# Shaping a minibinder for a Clostridia anti-sigma regulatory factor

The target is an anti-sigma regulatory factor from Clostridia.

Target sequence: MEGVSDNIELVLPFKAGYVSVARLVASGVGSRIGFDIEAIEDIKVAISEVCNKLVSIGSKVSDCYKIVYSVSEEGLKVTYLCDDPSIKCVFKKESDALAIHIINALMDEVELCTDKHVLSMFKVLERDA

Starting minibinder sequence: PTRAEVRERKFRQLAALLLRSVRDNPDHDQVLRDAERAALVVFASLSRADHDESVRRILAIVREAIQ

Every structure and every effect on binding described here is a computed prediction, and none has been measured.

## The binder's second helix

What happens when the second helix takes on the bulk of D34L+A38Y? The variant is predicted to bind worse than the start, our first parent sequence. Binder D34 only grazes target A97 and L98, as binder A38 does target L98 and I102. The replacements leave no reliable model of the complex, so their contacts are unknown. Crowding against the target helix is one possible explanation.

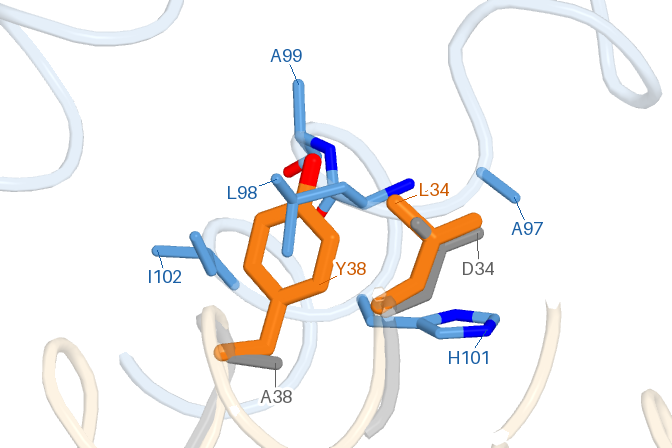
D34L+A38Y laid onto the parent's pose near target A97, L98, A99, H101 and I102, with old side chains gray, new ones orange and target residues blue. Here and below, any dashes link polar atoms that lie close in one sampled model; only those that persist from model to model count as bonds in the text.

How does R37A+V41I fare along the same helix? It is predicted to be tolerated, without a gain, so the parent sequence stays. Alanine rests against target L98 as the arginine does, and isoleucine takes over valine's contact with target I102. These nonpolar contacts seem to allow some freedom in side-chain shape.

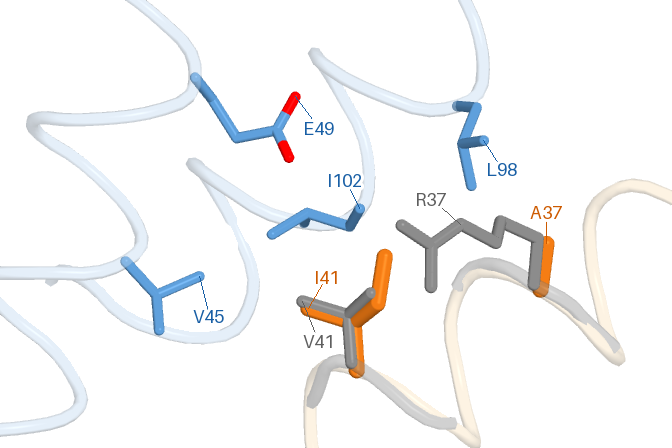
R37A+V41I beside target V45, E49, L98 and I102.

And if the second helix carries D34F+V41M? This pair is predicted to be damaging. Phenylalanine puts a large ring where aspartate just brushes target A97 and L98, while long, flexible methionine replaces the compact valine against target I102. The variant cannot be placed with confidence, and either replacement could be responsible. Added hydrophobic surface apparently does not suffice here.

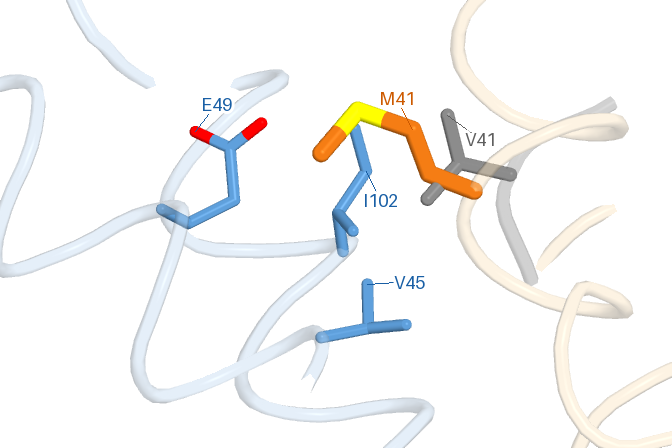
V41M near target V45, E49 and I102.

## The first helix and its neighbours

What does K10Q+S21N do in the first helix? Binding is predicted to be worse. In the parent sequence, K10 forms salt bridges with target E38 and D42 and lies against target L106, while binder S21 lightly touches target H101. No dependable pose emerges for the variant. Neutral glutamine cannot form salt bridges, which offers a likely reason, although the asparagine may contribute.

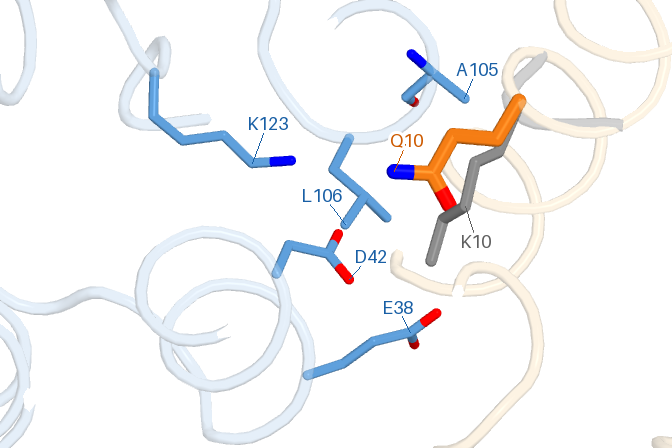
K10Q laid onto the parent's pose near target E38, D42, A105, L106 and K123.

Suppose that charge is reversed, in K10E+D24Y? The combination is predicted to be severely damaging. Binder D24 has no persistent target contact in this parent, whereas glutamate at binder position 10 would face the like charges of target E38 and D42. Repulsion is a reasonable inference, but there is no trustworthy pose to show it.

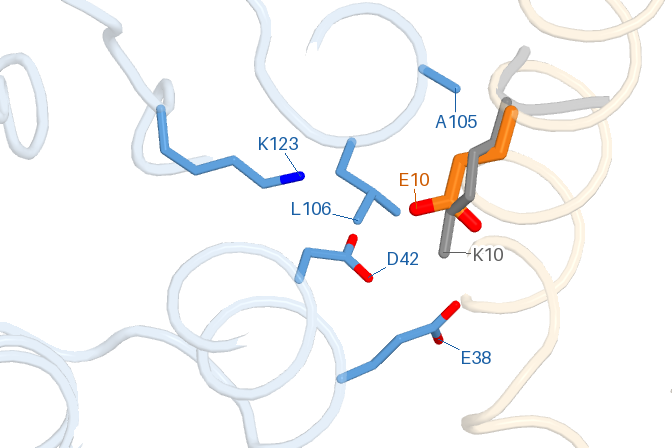
K10E laid onto the parent's pose beside target E38, D42, A105, L106 and K123.

What comes of L17S+A38V, with one replacement in each of the first two helices? This variant is predicted to bind far better and becomes the parent sequence. Where leucine simply leans on target H101, serine touches and hydrogen-bonds to target H101 and N104. Valine settles against target L98, H101 and I102, a surface that alanine hardly reaches.

Elsewhere, binder Q13 gains hydrogen bonds to the backbone of target A105 and M107. A small polar residue at 17 may let the helix seat itself so that neighbouring groups also meet partners. Since the replacements arrive together, neither can claim the gain alone.

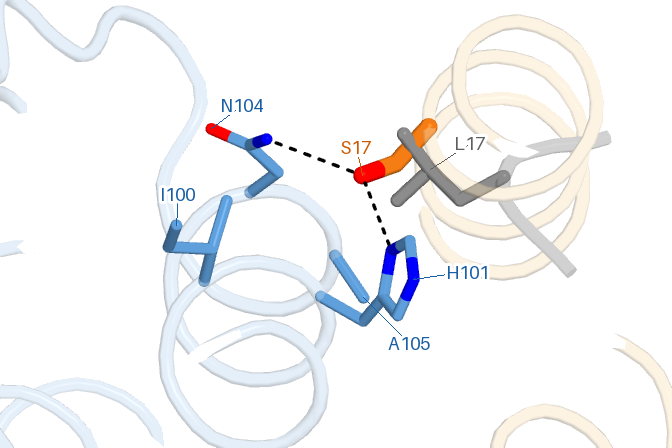
L17S beside target I100, H101, N104 and A105.

How does the new parent respond to K10R+S17T, both in the first helix? The pair is predicted to be highly damaging. Arginine retains contact with target D42 and L106 but loses the salt bridge to target E38. Threonine touches target H101 without serine's hydrogen bonds or its contact with target N104. Binder Q13 also loses its backbone bonds, and a salt bridge from binder D24 to target K93 disappears. Even chemically similar side chains may be too large for a closely fitted polar network.

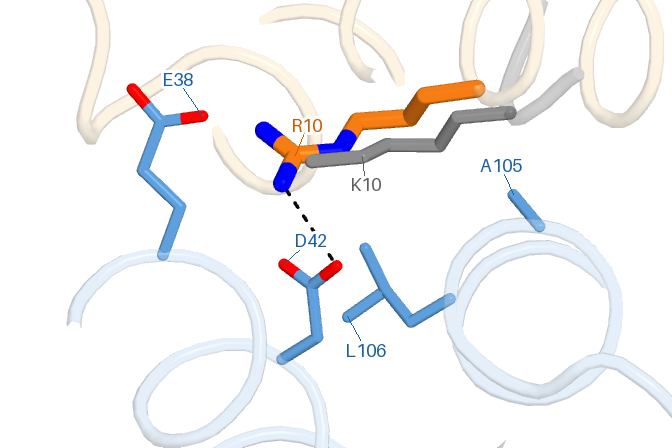
K10R near target E38, D42, A105 and L106.

What if the first helix becomes more hydrophobic through R7L+Q13V? It is predicted to bind far worse. Leucine gives up arginine's salt bridge to target E38 and finds no lasting partner. Valine still touches target A105, but lacks the amide with which glutamine bonds to the backbone of target A105 and M107. Binder S17 also lets go of target N104. The lost polar contacts plausibly explain the decline.

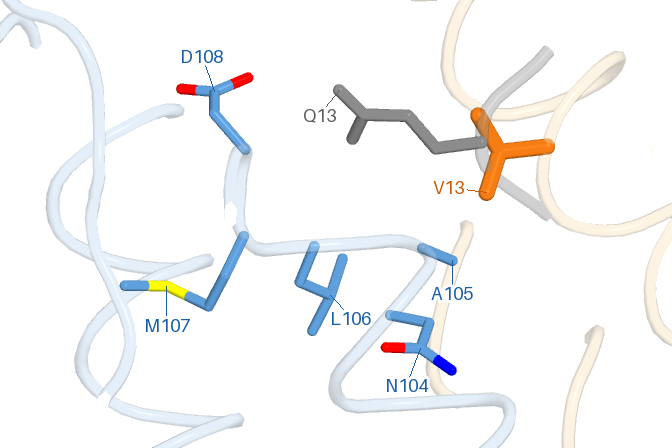
Q13V beside target N104, A105, L106, M107 and D108.

## The acidic rim of the site

What does L46Y do in the loop after the second helix? This single replacement is predicted to be advantageous, and it joins the parent sequence. Leucine makes no sustained contact with the target. Tyrosine lies against target E38 and hydrogen-bonds to it, probably because its ring supplies reach and its hydroxyl suits an acidic partner. Other packing shifts too: binder L14 and D34 gain contact with target H101 and L98, respectively, while binder S17 and V42 cease packing against target H101 and L106.

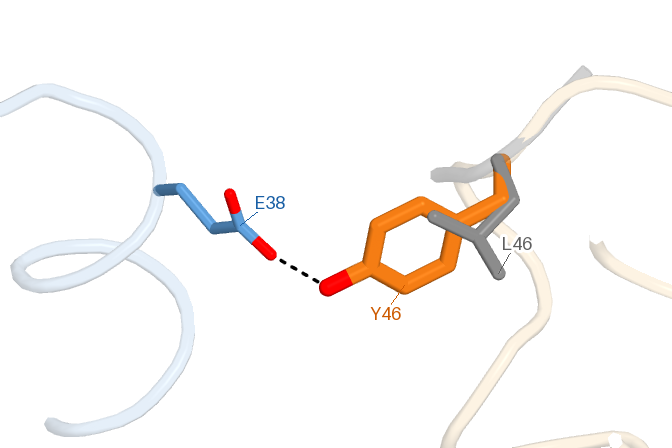
L46Y beside target E38.

Back in the first helix, where does R9Y+L18H lead? The result is predicted to bind far worse. Binder R9 pairs with target D108 and E126 in the parent, and binder L18 rests on target H101. Tyrosine removes a positive charge, and histidine makes a nonpolar contact more polar. Both could matter, but the variant's placement is too uncertain to tell.

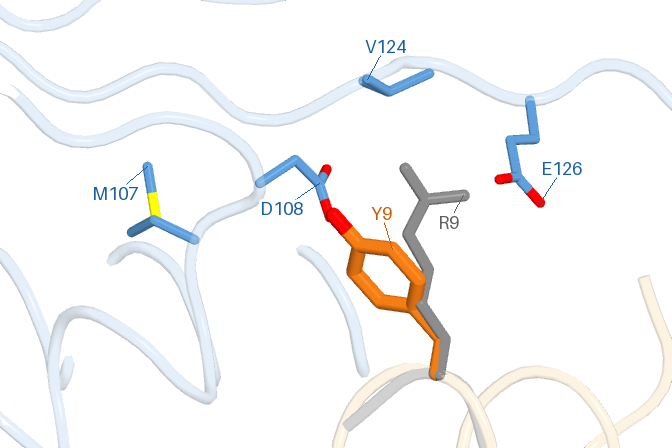
R9Y laid onto the parent's pose near target M107, D108, V124 and E126.

## Around target H101

What happens with L14Y alone, midway along the first helix? It is predicted to be strongly damaging. Leucine touches target H101 and A105, whereas tyrosine keeps only A105. Binder R3 and K10 lose their salt bridges to target E38, and K10 leaves target L106. New contacts from binder V6 to target E126 and binder R7 to target E38 do not compensate. Such widespread changes suggest that the larger ring shifts the helix.

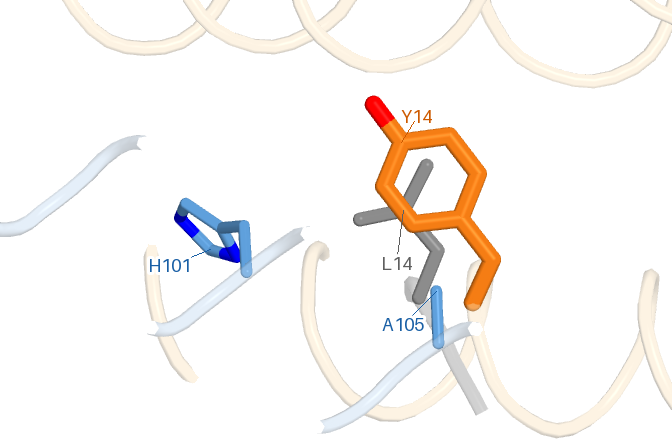
L14Y beside target H101 and A105.

How about R20H+S21R, farther along that helix? This round is predicted to be damaging. Histidine loses arginine's faint touch on target N104. The new arginine at 21 preserves serine's hydrogen bond to target H101, packs against that residue and adds a salt bridge to target E94, which also gains a hydrogen bond from binder N25. The contacts look richer and do not explain the outcome.

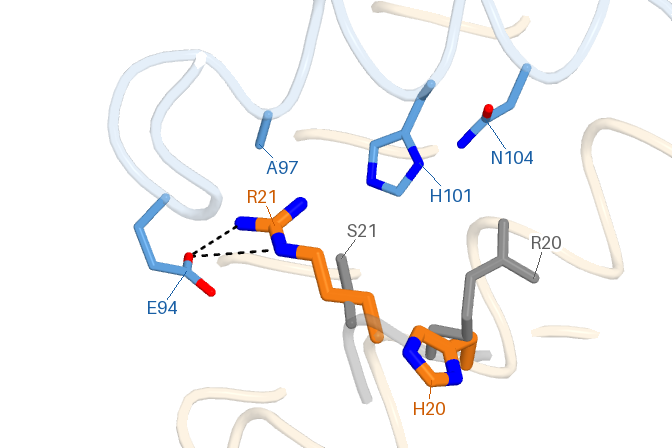
R20H+S21R near target E94, A97, H101 and N104.

## The amino terminus and first helix

What follows from P1V+R20H, which also alters the binder's first residue? The pair is predicted to be tolerated, with no net change, and is not carried forward. Valine keeps proline's contact with target E126 and adds a backbone-to-backbone hydrogen bond with target R127. Histidine again has no stable partner. Gains elsewhere, including a bridge from binder R7 to target E38, may balance losses such as binder K10's bridge to the same residue.

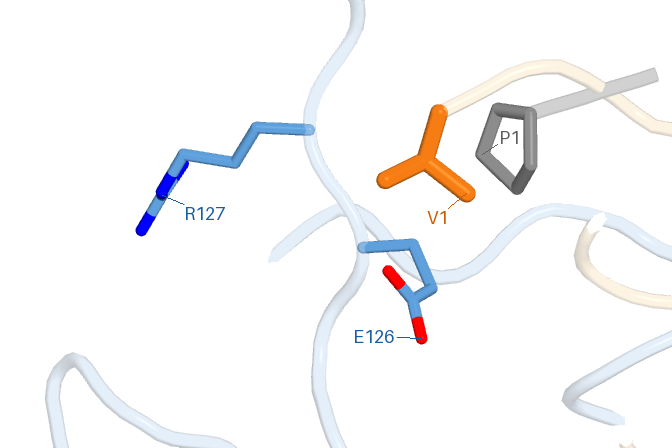
P1V beside target E126 and R127.

What is the effect of R3K+K10E, early in the first helix? Binding is predicted to be much worse. Binder R3 and K10 both pair with target E38 in the parent sequence, and K10 also meets target D42 and L106. The variant yields no convincing pose. Position 3 keeps its charge, so suspicion falls on the reversal at 10, consistent with the earlier round containing K10E, though neither isolates it.

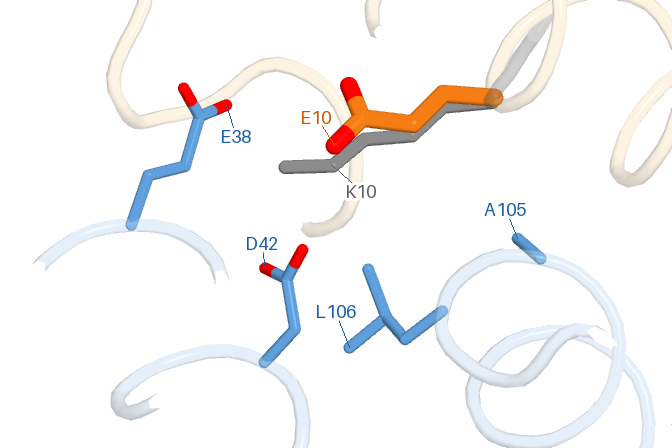
K10E laid onto the parent's pose near target E38, D42, A105 and L106.

And K10R+Q13M, about one helical turn apart? Together they are predicted to be very damaging. This time arginine preserves lysine's salt bridges to target E38 and D42 and its contact with target L106. Methionine touches target A105 and D108 but cannot reproduce glutamine's hydrogen bonds to the target backbone. That loss is the more visible explanation, although a cost from arginine remains possible.

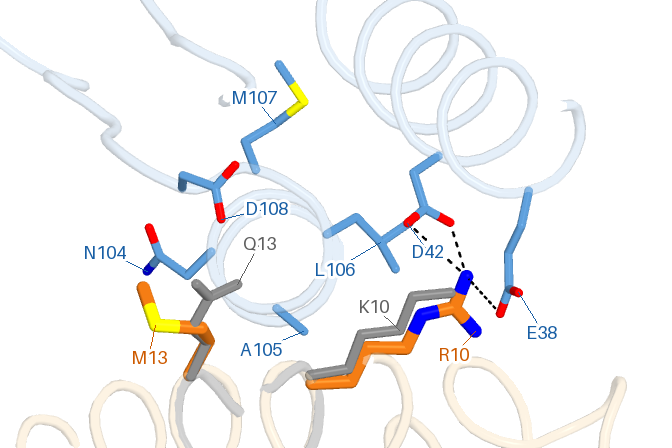
K10R+Q13M among target E38, D42, N104, A105, L106, M107 and D108.

What if leucine returns to position 17, in S17L+R20H? The variant is predicted to bind far worse. Leucine rests on target H101 without serine's hydrogen bonds to target H101 and N104, and histidine makes no regular contact. Binder Q13 loses its hold on target A105, and binder K10 its bridge to target E38. Because R20H is tolerated alongside P1V, removing the serine is the likelier cause.

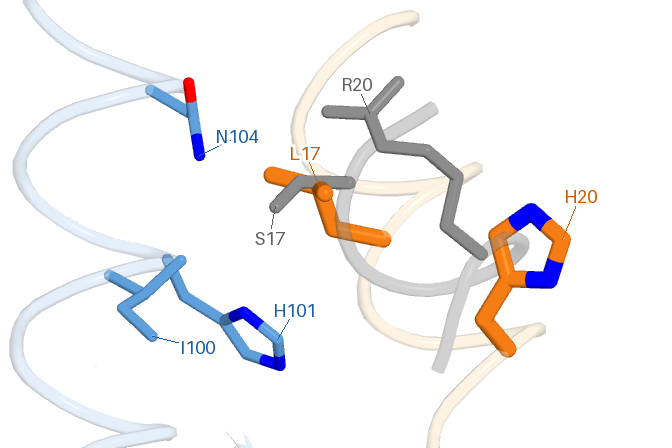
S17L+R20H near target I100, H101 and N104.

What does the first-helix replacement R9H do by itself? It is predicted to be severely damaging. Arginine's salt bridges to target D108 and E126 vanish, and histidine establishes nothing lasting in their place. Binder Q13 also loses its bond to the backbone of target A105. Shorter and mostly uncharged at neutral pH, histidine probably lacks both the reach and the charge that suit this acidic patch.

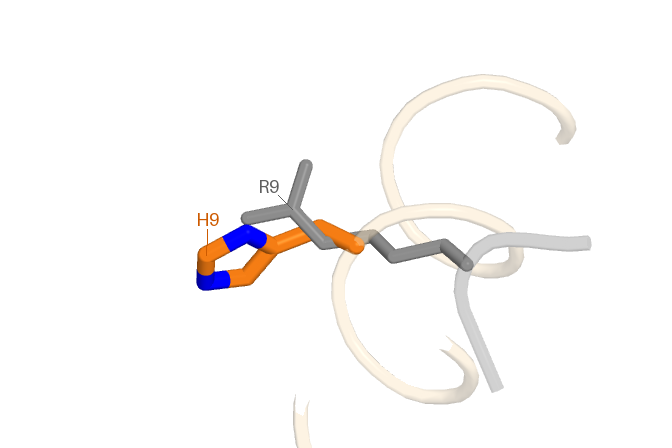
R9H with the old binder laid onto the new pose and no target residue near enough to be drawn.

## The second helix and the following loop

How does V38A+S45R fare, with one replacement in the helix and one in the loop? It is predicted to be advantageous and becomes the parent sequence. Alanine only skims target L98, H101 and I102, where valine packs. Arginine reaches target E41 from a position where serine has no enduring contact. The modelled interaction is packing rather than a salt bridge, though positive charge may suit the acidic surroundings.

Binder S17 and V42 also regain their packing against target H101 and L106, respectively. The smaller alanine might permit that adjustment, or arginine might outweigh a cost from losing valine. This round cannot separate the two.

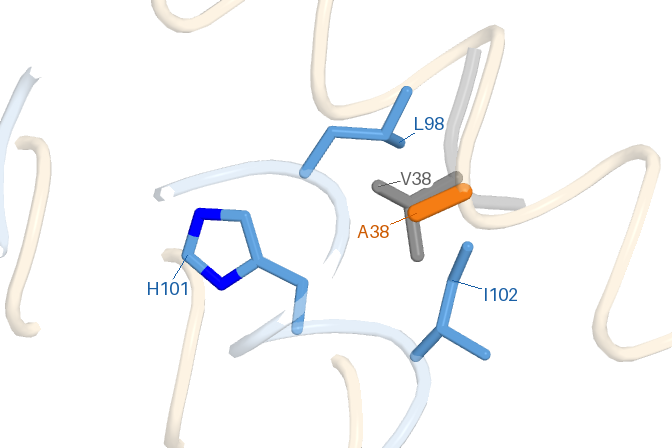
V38A beside target L98, H101 and I102.

## The interface as a whole

The best design overall carries L17S+S45R+L46Y, with position 38 back at its original alanine. It is predicted to bind far better than the start, and its interface is modelled with confidence.

Final minibinder sequence: PTRAEVRERKFRQLAASLLRSVRDNPDHDQVLRDAERAALVVFARYSRADHDESVRRILAIVREAIQ

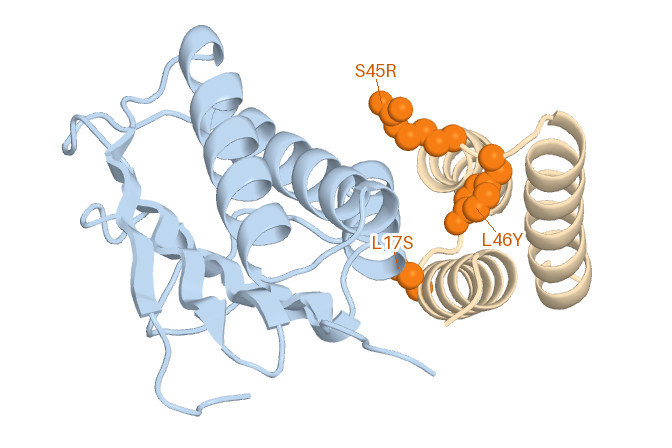
The whole final complex, with the target pale blue, the binder pale orange and side chains that differ from the start as orange spheres.

What, then, does this target want from a binder? The predictions favor positive side chains facing its acidic patches: arginine at binder position 9 for target E126, and lysine at 10 for target E38 and D42. They also favor closely fitted hydrogen bonding, from binder Q13 to the backbone of target A105 and M107, from binder S17 to target H101 and N104, and from binder S21 to target H101.

Around these, the favored hydrophobic residues are modest in size. Binder L14 and L18 meet target H101, while binder V41 and V42 cover target I102, A105 and L106. Binder position 38 accommodates alanine or valine, and positions 37 and 41 allow some variation. In the binder's loop, the predictions favor long side chains with polar ends, with Y46 reaching target E38 and R45 reaching target E41.

The predictions argue against removing or reversing the charges at binder positions 9 and 10, making 13 nonpolar, enlarging 17, or placing aromatic rings at 14, 34 or 38. Single replacements support the preferences at 9, 14 and 46 most directly, while the others are inferred from paired replacements and modelled contacts.